# Redesigning a nanobody against HDDC2

The target is the 5'-deoxynucleotidase HDDC2 from Dictyostelium discoideum.

Target sequence: MSNYLEFFKICGKLKTLKRTGWVNHGVELPESVSDHMYRMAMMGMCLDKKELIGEDGKEIDKMKIIKMALVHDLGESLVGDFTPHDKITKEEKYQLEKNAIIEITNTLSGEVGKEIFDLWQEYEDCKTNEALLVKDFDKFEMILQAYEYEKQPHQLENKIKLQSFFDSTRGKFHHPLFKSLALQLESDRK

Starting nanobody, numbered sequentially along the chain: EVQLVESGGGLVQPGGSLRLSCAASGFDFDNALMSWVRQAPGKGLEWVATITAGGFITDYVDSVKGRFTISRDNAKKSLYLQMNSLRAEDTAVYYCAKYSIIRLLVYSRGQGTLVTVSS

Backbone model:
């Protein structure tokens, strides 16, 4: 039996959960996790049909990439609340996130919960053309946000430098459009 | 009162099979996330498998994937674990559990059923 109210409350936690990377770099009024996920979904929404073709020539499912963007960080609503320690392996973190998404989807009907879980799992496995593209959304949204922070008058006055975000993503874009956009963005930074 | 009663354990040779059952009462089983956990001699508790209320999502510890299958029958308020291709390292007391994976556990669990895998 679906517990819609519980599910909506879980989603609401993402509206107040600040992205840790910005907090650690002293960015004031940083975006929430939900802000990040929203812009990623819009990156999927806006793509022309010609951009929805993988390297193997297969069509990319536009609705799937929108849905995947909206659910990929859903587990952070619980993991961020329950992570009191820094000493966690990559494998332990993955299992904690997986357990979180299983528990969240248990609030919904079996079919709806399964769809959300499968989208999250596909994103984490990072094997399909859709998952590869949504990973590009994640990386590009991050550097676009970093670029925008560097241009804000208040952040400029505080001499914020977010070069590490650009360094960590350089050369790692898969989709030709996002490779081109990342180069354009780095050129505009200067 | 929450009651979970495990059964179906026993002595079995390597490569054999067993089916564990858990009878549940005293709580809303039909909406509960259910798990099997086990405790090998001299070891702590190990999570084995989890199934969502509708049965649509299952997950397993790597060591049992492909060999164990969790299932449930909500009409009978029962949880099951089908164990195939059993190995000596599967020897443990197996518990049926109702708990939150994330929100720090208050286990509701039964007394357990012993599975011994030995020649």

Every structure and binding outcome here comes from computation rather than experiment.

## 1. I102V

The model says I102V, in the binder's CDR3 loop, strengthens the interface with the target. The original isoleucine rests against target helix residues L96, N99, A100 and E103, and its backbone hydrogen-bonds to E103. Valine, one carbon smaller, keeps that bond and most of the packing, but trades target L96 for L78. The shorter side chain may let the loop settle more comfortably against the helix. This variant becomes the running best.

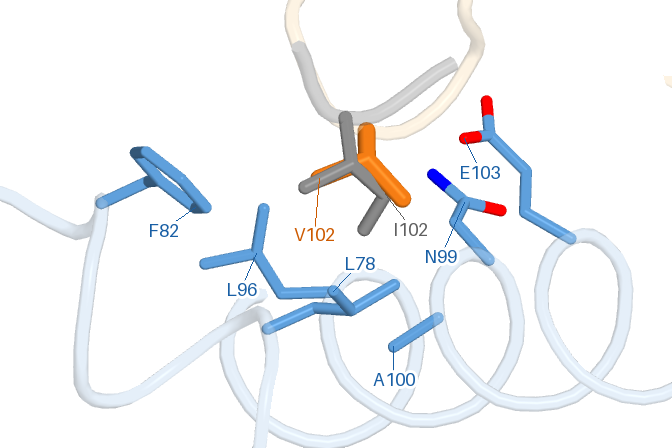
I102V, with the old side chain in gray, the new one in orange, and target residues L78, F82, L96, N99, A100 and E103 in blue. Here and below, any dashes link polar atoms that lie close in one sampled model; the text counts only contacts that most of the models share.

## 2. F56Y

F56Y, in CDR2, has essentially no effect on predicted binding. Both rings lie against target G110, E111 and K114, where the glycine's lack of a side chain likely leaves room for a flat aromatic group. Tyrosine's hydroxyl finds no new partner, and binder V102 loses touch with target L78 and A100. The running best keeps F56.

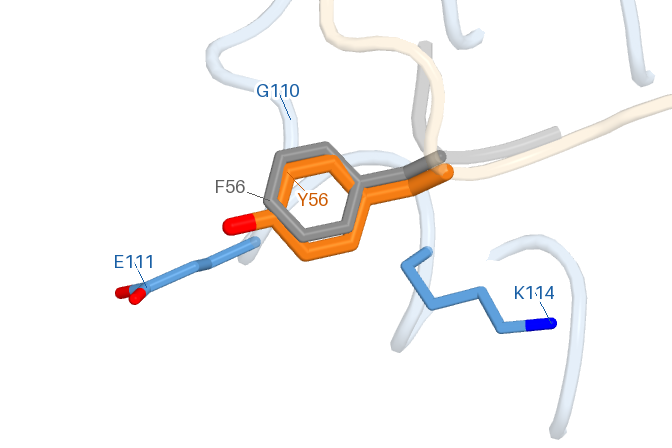
F56Y beside target G110, E111 and K114.

## 3. S100K

Under S100K, in CDR3, predicted affinity for the target goes down. Serine hydrogen-bonds to target E103. Lysine looks like a natural partner for that glutamate, yet it only leans against it.

Binder R103 gains a salt bridge to target D81, and binder L104 meets target L96. However, binder N31 loses its hydrogen bond to target M1, and binder I101 loses both its backbone bond to target N99 and its contact with target I102. These losses appear to outweigh the gains, and the replacement is dropped.

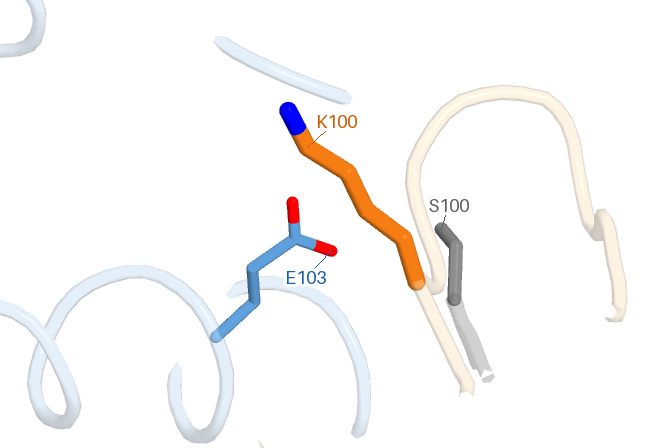
S100K beside target E103.

## 4. N31E, T52N and F56Y

Carrying N31E in CDR1 and T52N and F56Y in CDR2, the binder is predicted to bind far more weakly than the running best. Beforehand, binder N31 hydrogen-bonds to target M1 and N106, and binder T52 sits against N106. Afterward, the model cannot place the nanobody reliably, so there are no new contacts to read. F56Y alone is neutral, which casts suspicion on N31E, T52N or the combination. None is kept.

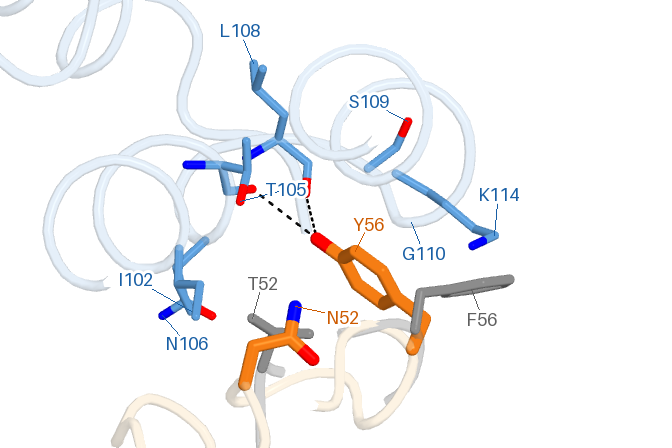
F56Y and T52N, with target I102, T105, N106, L108, S109, G110 and K114.

## 5. S100R

With S100R, predicted binding weakens. Arginine does form a salt bridge with target E103 in place of serine's hydrogen bond, and binder R103 gains a hydrogen bond to the backbone of target L78. But binder L33 comes away from target I102 and E103, and binder I101 again loses its backbone bond to target N99. Both long, positive side chains seem to unsettle their neighbors by more than charge pairing repays. S100 stays.

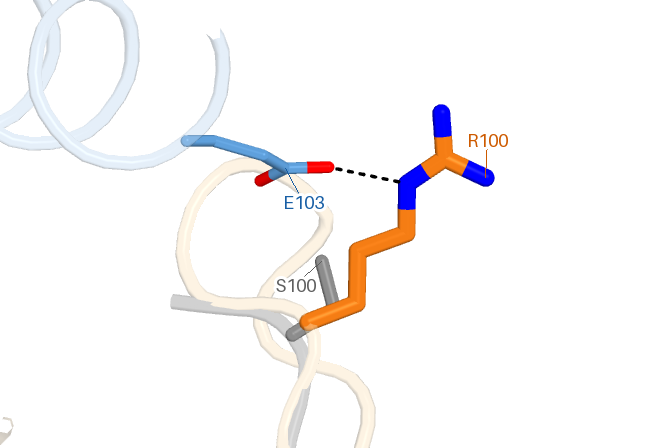
S100R beside target E103.

## 6. I101V

Variant I101V, modelled against the target, shows a loss in affinity. This CDR3 isoleucine touches target N99, I102 and E103, while its backbone hydrogen-bonds to N99 and E103. Valine retains only the interactions with N99. Elsewhere, packing is lost between binder L33 and target I102, and between binder D59 and target K98. Valine is probably too short to span this stretch of helix, and the running best is unchanged.

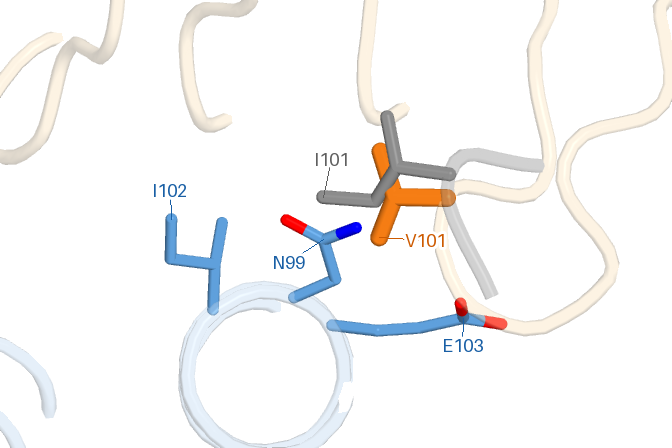
I101V with target N99, I102 and E103.

## 7. I101L

The model says I101L strengthens the interface. Leucine keeps isoleucine's backbone hydrogen bonds and meets the same target residues, N99, I102 and E103, while binder V102 loses contact with N99. The contacts alone do not explain the gain. Leucine has the same size as isoleucine but branches farther from the backbone, which may suit the helix surface better. I101L joins I102V in the running best.

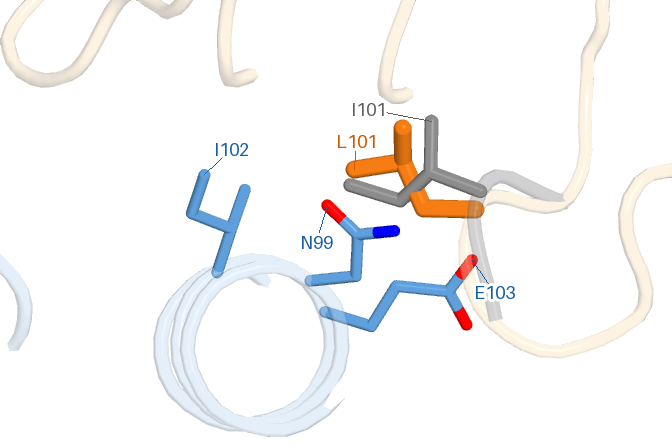
I101L with target N99, I102 and E103.

## 8. A32S

A32S, in CDR1, has no appreciable effect on computed binding. Alanine only grazes target N106, and serine does the same, its added hydroxyl making no bond to the target. Binder framework residue K65 moves away from the similarly charged target K98, with no evident benefit. The running best stays as it is.

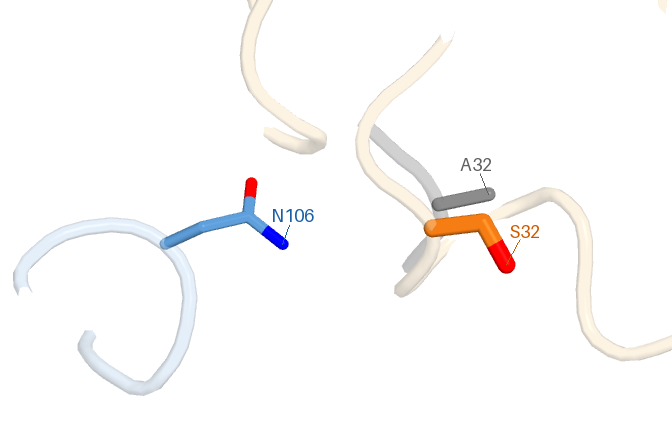
A32S beside target N106.

## 9. F56Y

Under F56Y, now in a binder containing L101, predicted affinity holds steady. Tyrosine again covers target G110, E111 and K114 just as phenylalanine does. Getting the same result in two backgrounds suggests that this patch is indifferent to the hydroxyl. F56 remains.

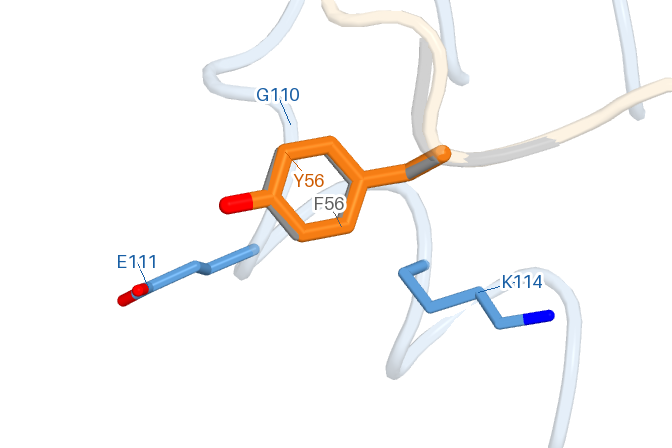
F56Y with target G110, E111 and K114.

## 10. A32S, S100E and L104R

Carrying A32S in CDR1 and S100E and L104R in CDR3, the binder is slightly improved in predicted binding over the running best. Binder S32 still only brushes target N106. Glutamate at binder position 100 gives up the hydrogen bond to target E103 and hardly meets it, as might be expected of two negative charges. Binder R104 skims target L96 and N99, where leucine skimmed only N99, and binder V102 regains its packing against N99.

No single replacement can take the credit for this small gain, though the serine's hydrogen bond is evidently dispensable in this setting. All three enter the running best.

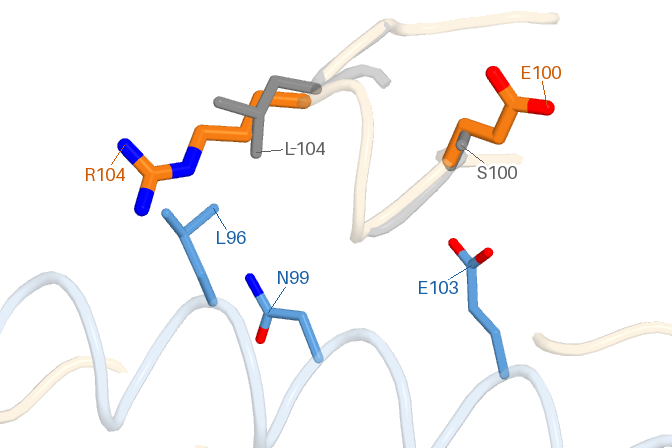
S100E and L104R, with target L96, N99 and E103.

## 11. F56E, D59Q and V102H

With F56E and D59Q in CDR2 and V102H in CDR3, predicted binding weakens sharply. The resulting pose is too uncertain to interpret, but the old contacts show what is at stake. Binder D59 forms a salt bridge with target K98 and a hydrogen bond to target Q95, and neutral glutamine cannot keep the salt bridge. F56E swaps a ring for a negative charge near target E111, while V102H puts a larger, polar ring where valine fits against the helix. Any of these could contribute, and all are discarded.

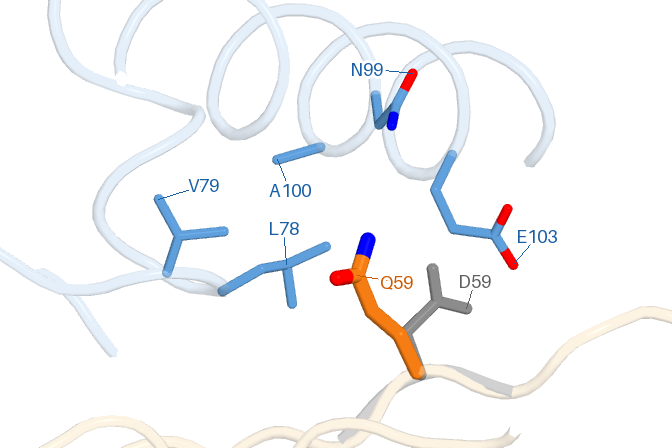
D59Q, with the old binder laid onto the new pose and target L78, V79, N99, A100 and E103 drawn.

## 12. D28T, N31E and F56Y

The variant combining D28T and N31E in CDR1 with F56Y shows no real change in computed affinity. Binder position 28 has no consistent contact with the target in either form. Binder E31 rests against target M1 instead of hydrogen-bonding to its backbone, and binder D30 joins it there. Binder Y56 keeps target G110 and K114 but not E111, and binder L33 loses target E103.

Since N31E and F56Y are tolerated together here, T52N becomes the likeliest cause of the loss in variant 4, although the backgrounds differ. The running best is unchanged.

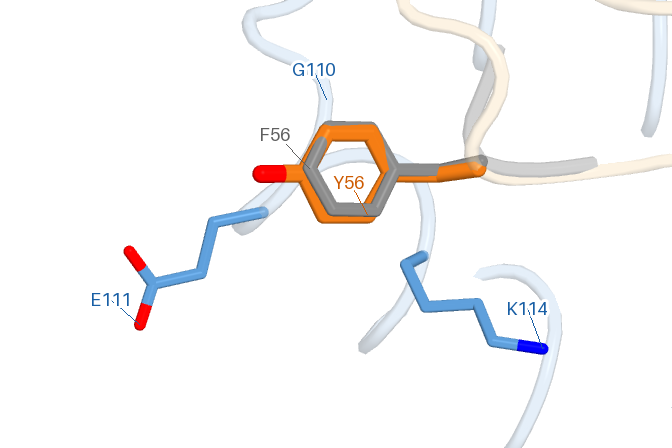
F56Y near target G110, E111 and K114.

## 13. L33F

The model says L33F, in CDR1, greatly weakens the interface. Leucine nestles against target E103 and N106, about a helical turn apart. With phenylalanine, no trustworthy arrangement of the complex emerges. Both side chains are hydrophobic, so the likely problem is shape: a broad, rigid ring may not fit in leucine's space. L33 is retained.

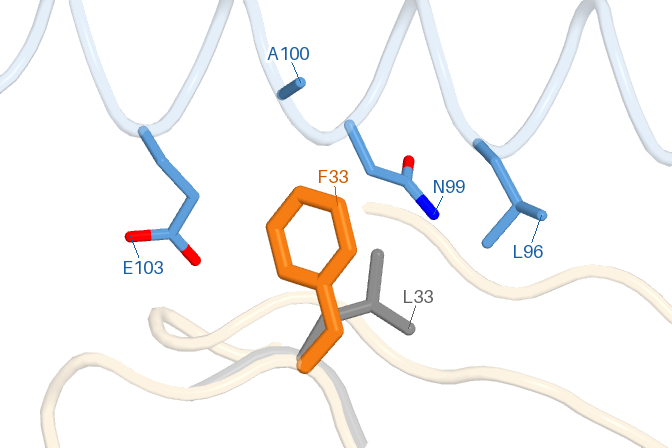
L33F, with the old binder laid onto the new pose and target L96, N99, A100 and E103 drawn.

## 14. L33Y, F56Q and L101H

Together, L33Y, F56Q and L101H, one in each CDR, severely weaken predicted binding. Again the model cannot settle on how the proteins meet. Tyrosine brings a ring to binder position 33, where phenylalanine alone is damaging. Glutamine removes the aromatic surface over target G110, and histidine puts a polar ring where leucine meets the hydrophobic target I102. Their separate effects cannot be untangled, and none is carried forward.

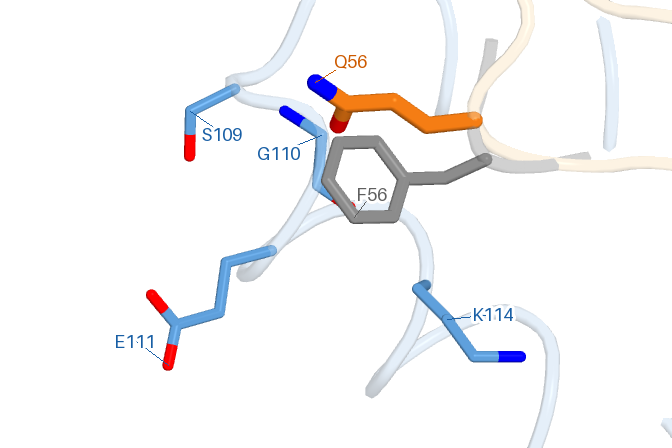
F56Q with target S109, G110, E111 and K114.

## 15. L101I

Under L101I, which restores the original CDR3 residue, predicted affinity goes down. Isoleucine touches the same target residues, N99, I102 and E103, and makes the same backbone hydrogen bonds, so the contacts again offer no explanation. The reversal agrees with variant 7 and supports a subtle preference for leucine's shape. L101 stays.

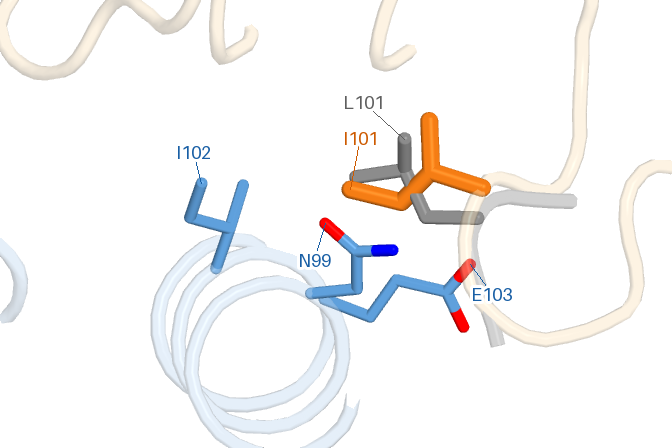
L101I with target N99, I102 and E103.

## The final design

The overall best is variant 10, which carries A32S, S100E, I101L, I102V and L104R. It is predicted to bind far better than the starting nanobody, with moderate confidence in the modelled interface.

Final sequence: EVQLVESGGGLVQPGGSLRLSCAASGFDFDNSLMSWVRQAPGKGLEWVATITAGGFITDYVDSVKGRFTISRDNAKKSLYLQMNSLRAEDTAVYYCAKYELVRRLVYSRGQGTLVTVSS

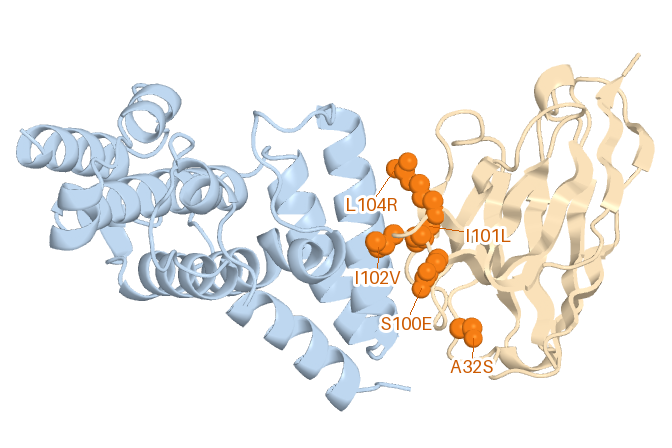
The final complex, with the target in pale blue, the binder in pale orange, and side chains that differ from the start as orange spheres.

## What this target wants from a binder

The predictions favor aliphatic side chains of closely matched size and shape along the target helix from N99 to N106. At binder position 101, leucine beats isoleucine, which beats valine. At 102, valine beats isoleucine, and both positions anchor CDR3 through backbone hydrogen bonds. At 33, leucine is strongly preferred to phenylalanine.

The favored designs also keep their CDR2 contacts. An aromatic ring at 56, either phenylalanine or tyrosine, covers target G110 and K114. Binder T52 and the backbone of A53 meet target N106, binder I57 lies against target I102, K114 and F117, and the negative binder D59 pairs with target K98. Of these positions, only 56 is varied alone, so the needs of the others are less certain. Binder positions 28, 31, 32 and 104 appear more forgiving.

The predictions argue against lysine or arginine at binder position 100, an aromatic ring at 33, and combinations that put polar side chains at the packing positions 56, 101 and 102. On this surface, they favor preserving close packing and backbone hydrogen bonds over adding a salt bridge that disturbs them.